Engineer: The target is Immunity protein 8 of a polymorphic toxin system from Umezawaea, possibly just one domain: MEASLFALVSVDDELAVFAYGMEIADGDKTDVVIYRRDPESRKTMFGLHESVARAVRFCSRHAQVKVLWLEDELDQRAEPA

The starting antibody Fv, numbered sequentially along each chain, is: VH: EVQLVESGGGLVQPGGSLRLSCAASGFTFSGHRMSWVRQAPGKGLEWVSVIRNGRNIHYADSVKGRFTISRHNSKNTLYLQMNSLRAEDTAVYYCARSDFKVDVWGQGTTVTVSS VL: DIVMTQSPSFLSASVGDRVTITCRASQGVLEENIAWYQQKPGKAPKLLIYALDLLESGVPSRFSGSGSGTEFTLTISSLQPEDFATYYCQQVGPGYRLTFGQGTKLEIK

Backbone model:
């Protein structure tokens, strides 16, 4: 079982975060949790989806977003030039 | 502008080795999975490998044990080390930004495996 | 592994025609894991549709995607001269392993 954090960011600006998410992969099964706080209404929105792609499809009703994975920098140092 | 530029293709004999590189620019490289996708002459697209990080790497069965994908995030570079090359590895190799889709493609680099 | 099979492999059509290309999975897949690509000779592929039916930025609205279960379709509602190309479907599996269909070549009649 593996958990991965990500942000849904604007397609035009990777600093403009729409939502945060977590993907939990366990064999062939995937669960995705989405958290968003609407900046105007300040309401908290929480979603469960069967995949990151489904979460993106759902969120695309509101804004054009892309996935930015939030990764442990130690894993990135494992590959020498 | 978001860009992927492959290099390192060439002519190599069967059993030989070759290392492909892909230079990325215009996006946060470390926040994206990267793939290699190849296309043999006159044939369709075939996924080769994907990397998130050193612990999240997958290969197509046809290349497993012979090819090694890697990345160097501070250099914005993706690599494919290809060993024990065979004639059926002859293809254009594309660097690809991927997850559930491939939204950015390089222009490809050609690998020819021939006597 | 899942096999993605496109039909037809080859299609001849005229400007203005409605074109439908089908992709079948060897077993059921989540429909949002389906994407479609266009490739012209000598060029890299270009993403058209992702997550079943979302158009990539800059893709004309005459392109649409649909389907569920094991059968998925790409539709071009009114074919334009620039649409003559090869089209590929794609699914994503566990570990973000990608599988492409064998392609459909669309030619001018």
């Amino acid at each position: 079982m593996e958990a991965s954090l990500f942000a849904l960011v604007s397609v035009d600006d990777e600093l403009a975060v729409f939502a945060y998410g977590m993907e939990i992969a366990d064999g062939d099964k995937t669960d995705v949790v989405i958290y968003r706080r609407d900046p105007e209404s300040r309401k908290t929105m929480f979603g469960l989806h069967e995949s990151v792609a489904r979460a993106v499809r759902f969120c695309s009703r509101h804004a054009q977003v892309k996935v930015l994975w939030l990764e442990d920098e130690l894993d990135q140092r494992a590959e020498p030039a | 502008e978001v860009q992927l530029v492959e290099s390192g293709g060439g002519l190599v004999q069967p059993g030989g080795s070759l290392r492909l590189s892909c230079a990325a620019s215009g996006f946060t490289f470390s926040g994206h999975r990267m793939s290699w996708v190849r296309q043999a002459p006159g044939k369709g697209l075939e996924w080769v490998s994907v990397i998130r990080n050193g612990r999240n790497i997958h290969y197509a069965d046809s290349v497993k044990g012979r090819f090694t994908i890697s990345r160097h995030n501070s250099k914005n570079t993706l690599y494919l080390q290809m060993n024990s090359l065979r004639a059926e590895d002859t293809a254009v190799y594309y660097c690809a930004r991927s997850d559930f889709k491939v939204d950015v493609w390089g222009q490809g680099t050609t690998v020819t495996v021939s006597s | 592994d899942i096999v993605m099979t496109q039909s037809p492999s080859f299609l001849s059509a005229s400007v203005g025609d409605r074109v439908t290309i089908t992709c079948r999975a060897s077993q059921g897949v989540l429909e949002e894991n389906i994407a479609w690509y266009q490739q012209k000779p000598g060029k890299a592929p270009k993403l058209l549709i992702y997550a079943l039916d979302l158009l990539e930025s800059g893709v004309p609205s005459r392109f649409s995607g649909s389907g569920s279960g094991t059968e998925f379709t790409l539709t071009i509602s009114s074919l334009q001269p620039e649409d003559f190309a090869t089209y590929y479907c794609q699914q994503v599996g566990p570990g973000y392993r990608l599988t492409f269909g064998q392609g459909t070549k669309l030619e001018i009649k």

Analyst: Every structure and outcome here is a computer prediction, with no binding measurements behind it.

Engineer: What does the first round, HC H32I + LC L30R + LC E32W, do?

Analyst: It is disfavored by the calculation. LC R30 gains a salt bridge to target E50, and HC I32 meets target W69. But LC W32 gives up the glutamate's salt bridges to target R54 and R57, while HC T28 and G31 lose hydrogen bonds to target E14 and W69. Those losses probably outweigh the gains.

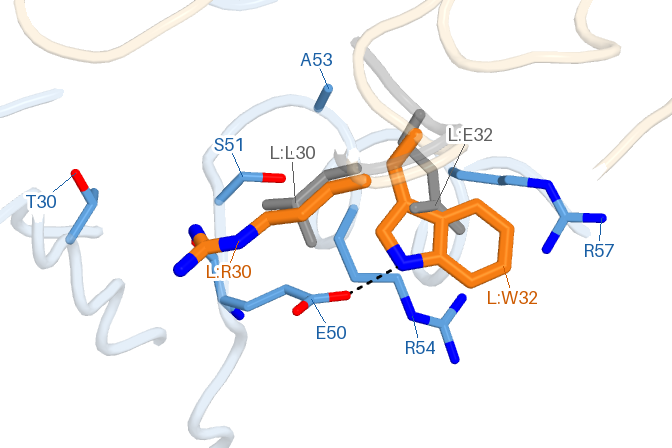
LC E32W and L30R near target E50, R54 and R57, with old side chains gray, new ones orange and target residues blue. The close-ups each come from a single predicted structure, whose polar contacts are dashed; only those that persist from model to model count as bonds in the text.

Engineer: How about HC F27Y + HC R97L + LC Y50S?

Analyst: The predicted effect is negative. HC L97 removes a positive charge near target K66, seemingly helpful, but none of the new residues holds a target contact. LC E32 also loses its salt bridge to target R57, which may be the cost.

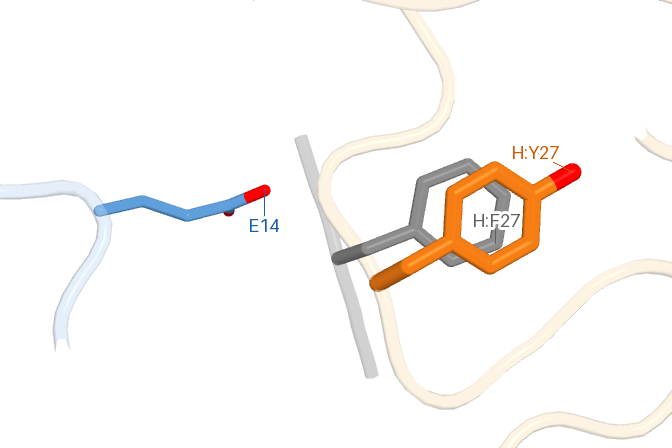
HC F27Y beside target E14.

Engineer: And HC S30H + LC Y50S?

Analyst: That is predicted to be tolerated, with no real change, so the starting design remains the current lead. HC H30 adds a hydrogen bond to target E71 where serine made no lasting contact. LC Y50 only grazes target V56, which may make it dispensable here.

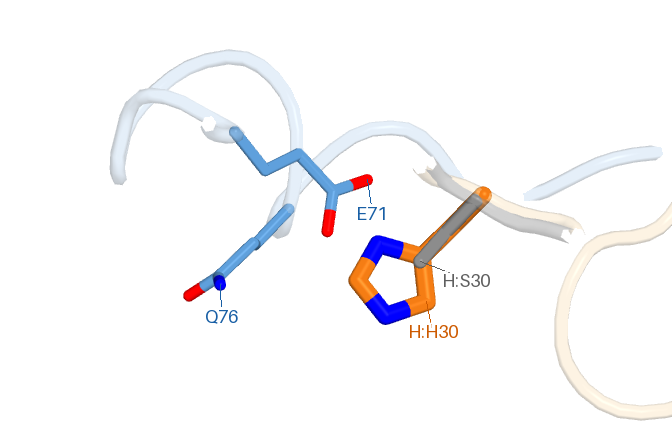
HC S30H with target E71 and Q76.

Engineer: What happens with LC Y50L + LC L54M + LC Y96L?

Analyst: It comes out far behind in the prediction, with no reliable placement on the target. In the current lead, LC L54 rests against target R57 and S60, and LC Y96 hydrogen-bonds to target E23 and touches W69. Leucine lacks that hydroxyl and ring, a plausible but unisolated cause.

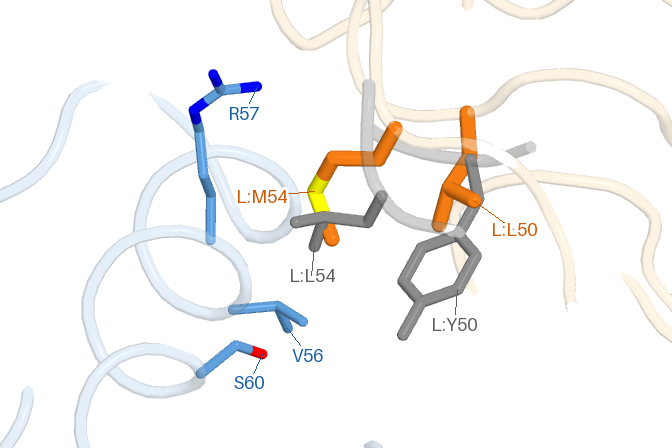
LC L54M and Y50L near target V56, R57 and S60.

Engineer: Next is HC G54E + LC E31K + LC G95H.

Analyst: This is predicted to bind more tightly and becomes the current lead, though the contacts hardly explain why. HC E54 stays clear of the target, LC H95 just brushes target G27, and LC K31 puts a positive charge near target R57. LC N33 gains a hydrogen bond to target S51, while HC R55 loses its salt bridge to target D75.

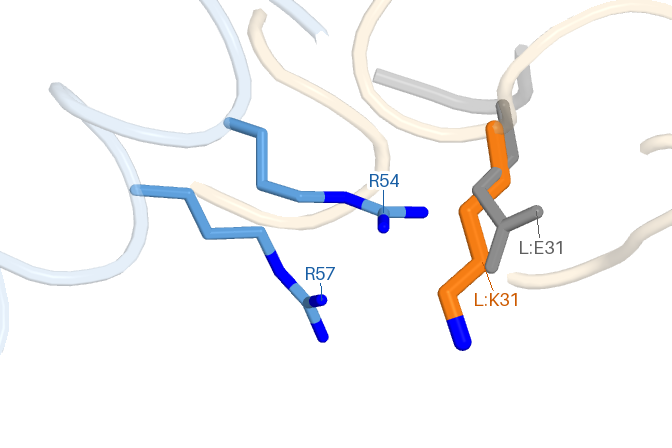
LC E31K beside target R54 and R57.

Engineer: From there, what about HC D99L + HC F100L + LC H95S?

Analyst: It is strongly disfavored by the calculation, and the binding position becomes uncertain. HC D99 and LC H95 have only glancing contacts in the current lead, but HC F100 covers V52, A53 and V56 on the target's helix. Leucine may fill that hydrophobic patch less well.

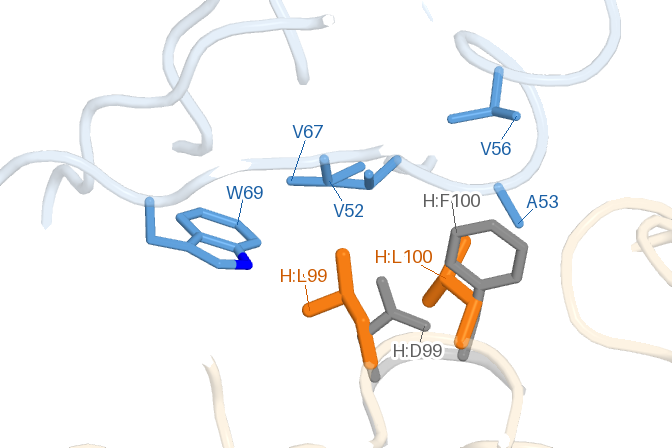
HC F100L and D99L, overlaid on the earlier design's pose, near target V52, A53, V56, V67 and W69.

Engineer: How does HC R97A + LC E32F + LC A51Y fare?

Analyst: It is predicted to be very damaging, leaving no dependable model of the complex. Phenylalanine cannot replace LC E32's salt bridges to target R54 and R57, and tyrosine may crowd the spot where LC A51 meets that R57. Any relief from removing HC R97 near target K66 seems insufficient.

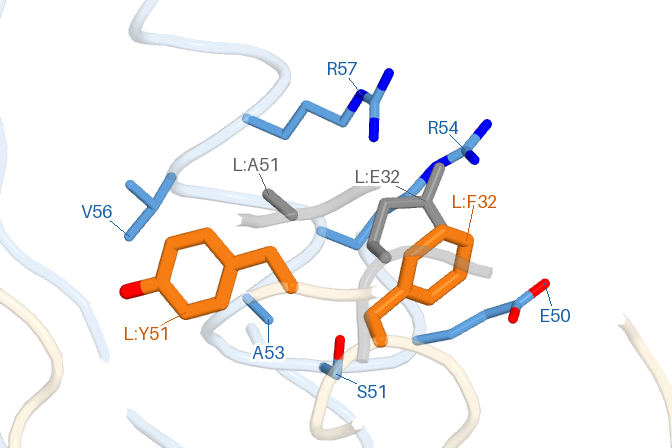
LC E32F and A51Y near target A53, R54, V56 and R57.

Engineer: What about the larger rings of HC T28W + HC F100W?

Analyst: The predicted effect is strongly negative. HC W100 keeps the helix contacts and reaches target V67, while HC W28 retains target L68 but loses threonine's hydrogen bond to E14. The antibody repositions, breaking LC E32's link to target R57 and LC N33's to target S51. The added bulk may displace the light chain.

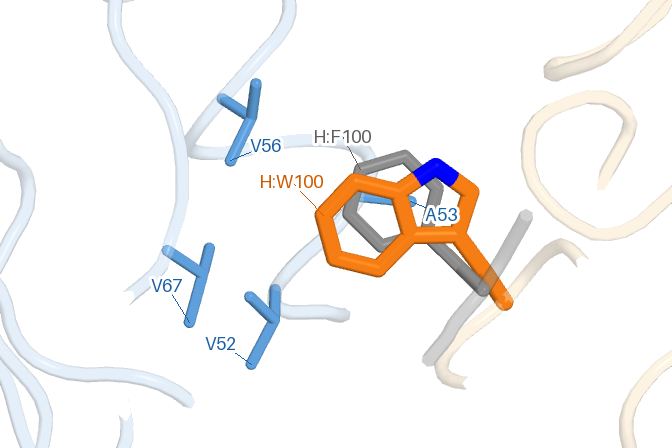
HC F100W with target V52, A53, V56 and V67.

Engineer: And HC T28G + HC G31Y + HC R52I?

Analyst: It comes out level in the prediction, so the current lead stays. HC G28 loses target E14 and L68, and HC I52 gives up a salt bridge to target D72. With the antibody sitting differently, HC Y31 lies against target L68 and L70, perhaps compensating, and keeps the backbone hydrogen bond to target W69.

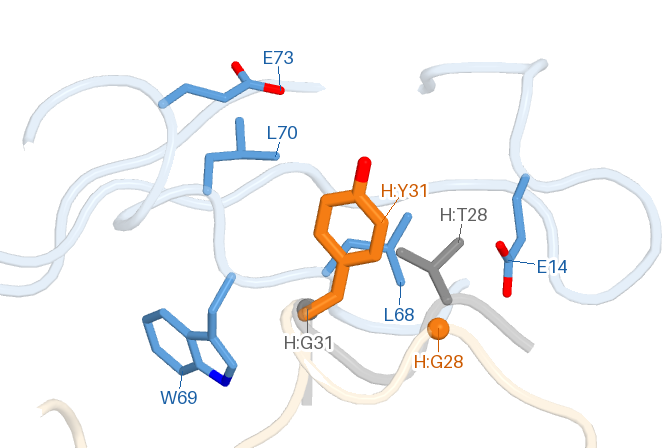
HC G31Y and T28G near target E14, L68, W69 and L70.

Engineer: What does HC F100M + LC E32Q + LC Y50L give?

Analyst: A design predicted to bind much more weakly, with no trustworthy docking arrangement. Glutamine matches LC E32's shape but lacks the charge for target R54 and R57, and methionine replaces the ring over target V52, A53 and V56. Either could matter, and LC L50's share is unknown.

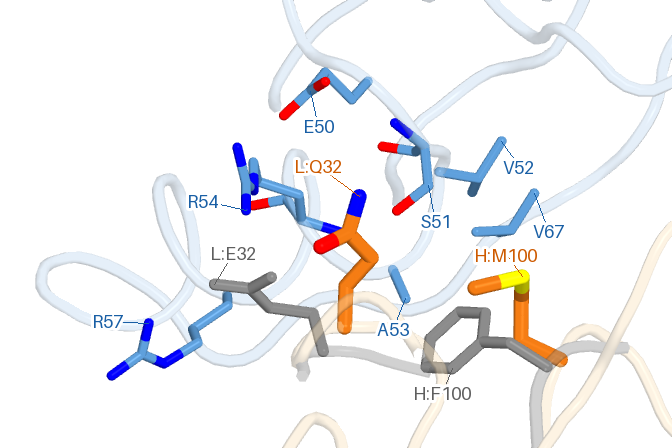
LC E32Q and HC F100M, overlaid on the earlier design's pose, near target V52, A53, R54 and R57.

Engineer: How about HC F100L + LC D53G?

Analyst: This comes out behind in the prediction. HC L100 still reaches target V52, A53 and V56, so leucine can occupy the patch. LC G53 forfeits the aspartate's salt bridge to target R57, however, and LC L30 and N33 lose target E50 and S51. A looser light-chain grip may be responsible.

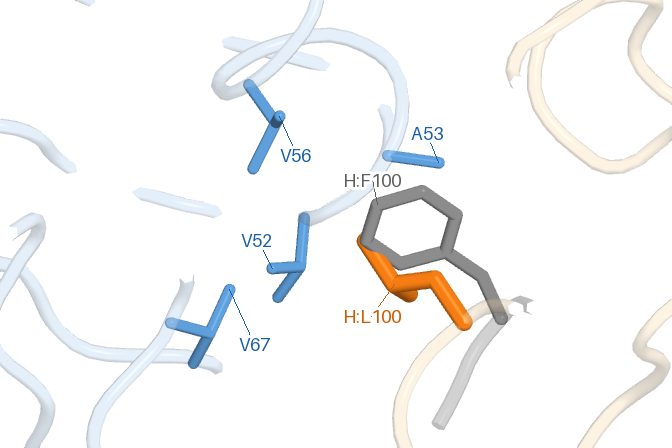
HC F100L with target V52, A53, V56 and V67.

Engineer: And HC R52W + HC F100L?

Analyst: The calculation disfavors it heavily and cannot place the antibody with confidence. HC R52's salt bridge to target D72 is no longer possible, but isoleucine there was tolerated in another combination. Tryptophan's bulk, added to the smaller HC L100, is a likelier explanation than charge alone.

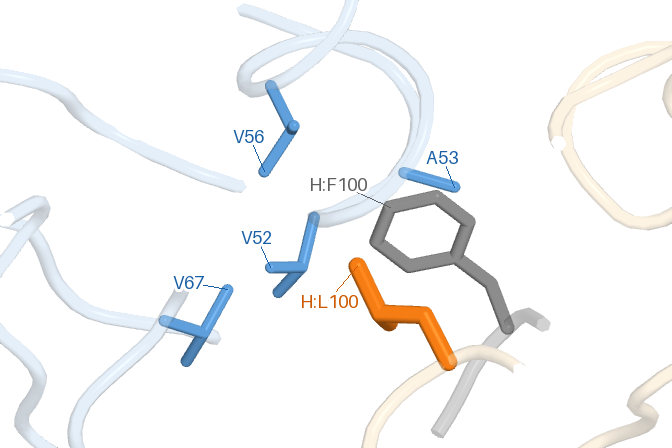
HC F100L near target V52, A53, V56 and V67.

Engineer: What is the result for HC R33Y + HC K101M?

Analyst: It is predicted to be advantageous and becomes the current lead. HC Y33 lies against target W69, as the arginine did, and HC R52 now joins it there. An aromatic partner may suit that tryptophan better. HC position 101 stays off the target with either residue, but an indirect contribution remains possible.

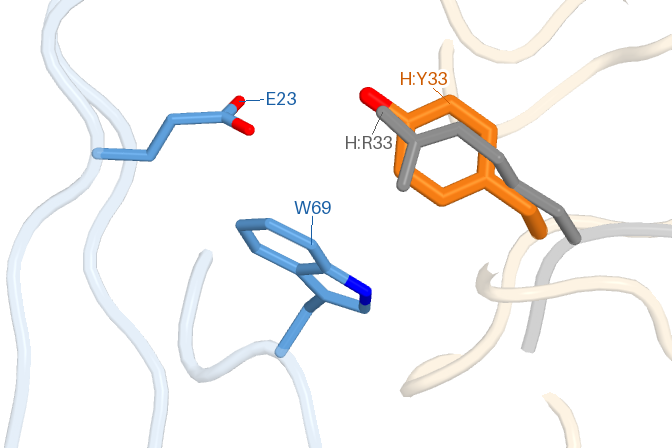
HC R33Y with target E23 and W69.

Engineer: Then HC Y33L + LC E32R + LC A51V?

Analyst: The predicted effect is sharply negative. HC L33 still touches target W69, and LC V51 adds target A53 to the alanine's contact with R57. But LC R32 faces target R54 and R57 with their own charge, so repulsion replacing salt bridges is the likeliest cause. LC L30 and N33 also lose target E50 and S51.

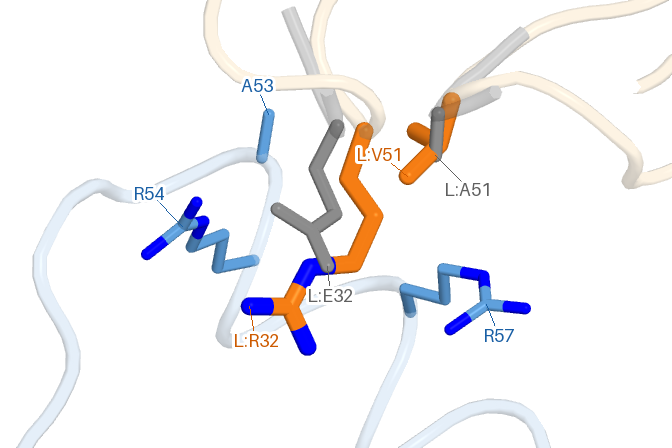
LC E32R and A51V near target A53, R54 and R57.

Engineer: What about HC D99M + LC P94K?

Analyst: It is predicted to bind more weakly. HC M99 contacts target V52, V67 and W69, and LC K94 forms a salt bridge with target D28, which proline simply rested against. Yet HC D99's hydrogen bond to target W69 disappears, as does LC N33's to target S51. Those bonds, or proline's rigidity, may matter more.

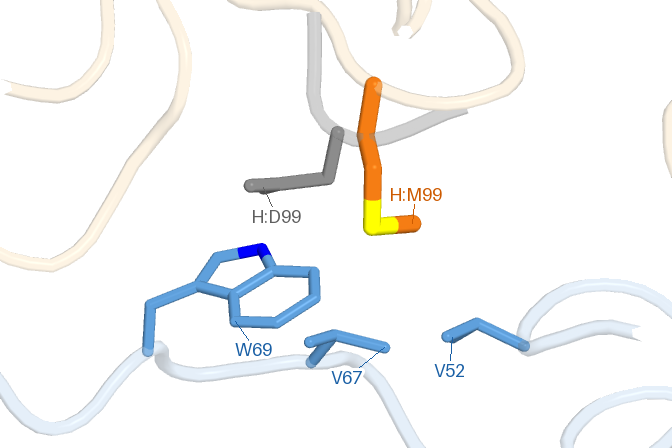
HC D99M with target V52, V67 and W69.

Engineer: Which design is best overall?

Analyst: The one carrying HC R33Y + HC G54E + HC K101M + LC E31K + LC G95H. It comes out far ahead of the start in the prediction, with a confidently modelled interface: VH: EVQLVESGGGLVQPGGSLRLSCAASGFTFSGHYMSWVRQAPGKGLEWVSVIRNERNIHYADSVKGRFTISRHNSKNTLYLQMNSLRAEDTAVYYCARSDFMVDVWGQGTTVTVSS VL: DIVMTQSPSFLSASVGDRVTITCRASQGVLKENIAWYQQKPGKAPKLLIYALDLLESGVPSRFSGSGSGTEFTLTISSLQPEDFATYYCQQVGPHYRLTFGQGTKLEIK

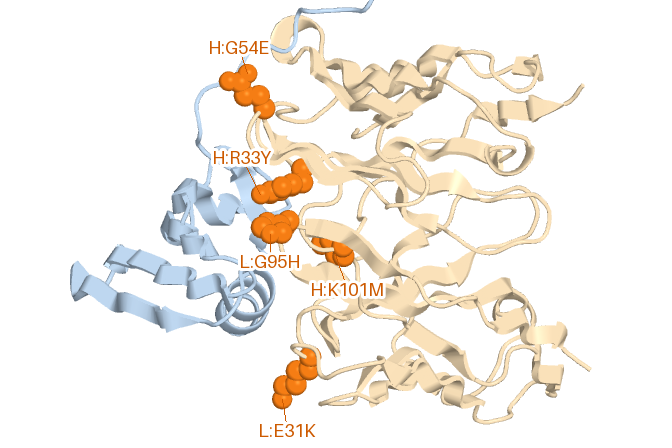
The final complex, with the target pale blue, the binder pale orange and side chains that differ from the start as orange spheres.

Engineer: So what does this target want from a binder?

Analyst: The predictions favor acidic side chains at LC 32 and 53 facing the target helix's arginines, R54 and R57, and phenylalanine at HC 100 over target V52, A53 and V56. Around target W69, they favor tyrosines at HC 33 and LC 96, the latter also bonding to target E23, plus hydrogen bonds from HC D99 and the HC 31 backbone. LC N33's bond to target S51 appears with one improvement and vanishes in several weaker designs.

HC 28, 30 and 31 appear more adaptable. The predictions argue against neutralizing or reversing LC E32, resizing HC F100, or trading established hydrogen bonds for extra bulk. Since every mutation comes in combination, these preferences remain inferences.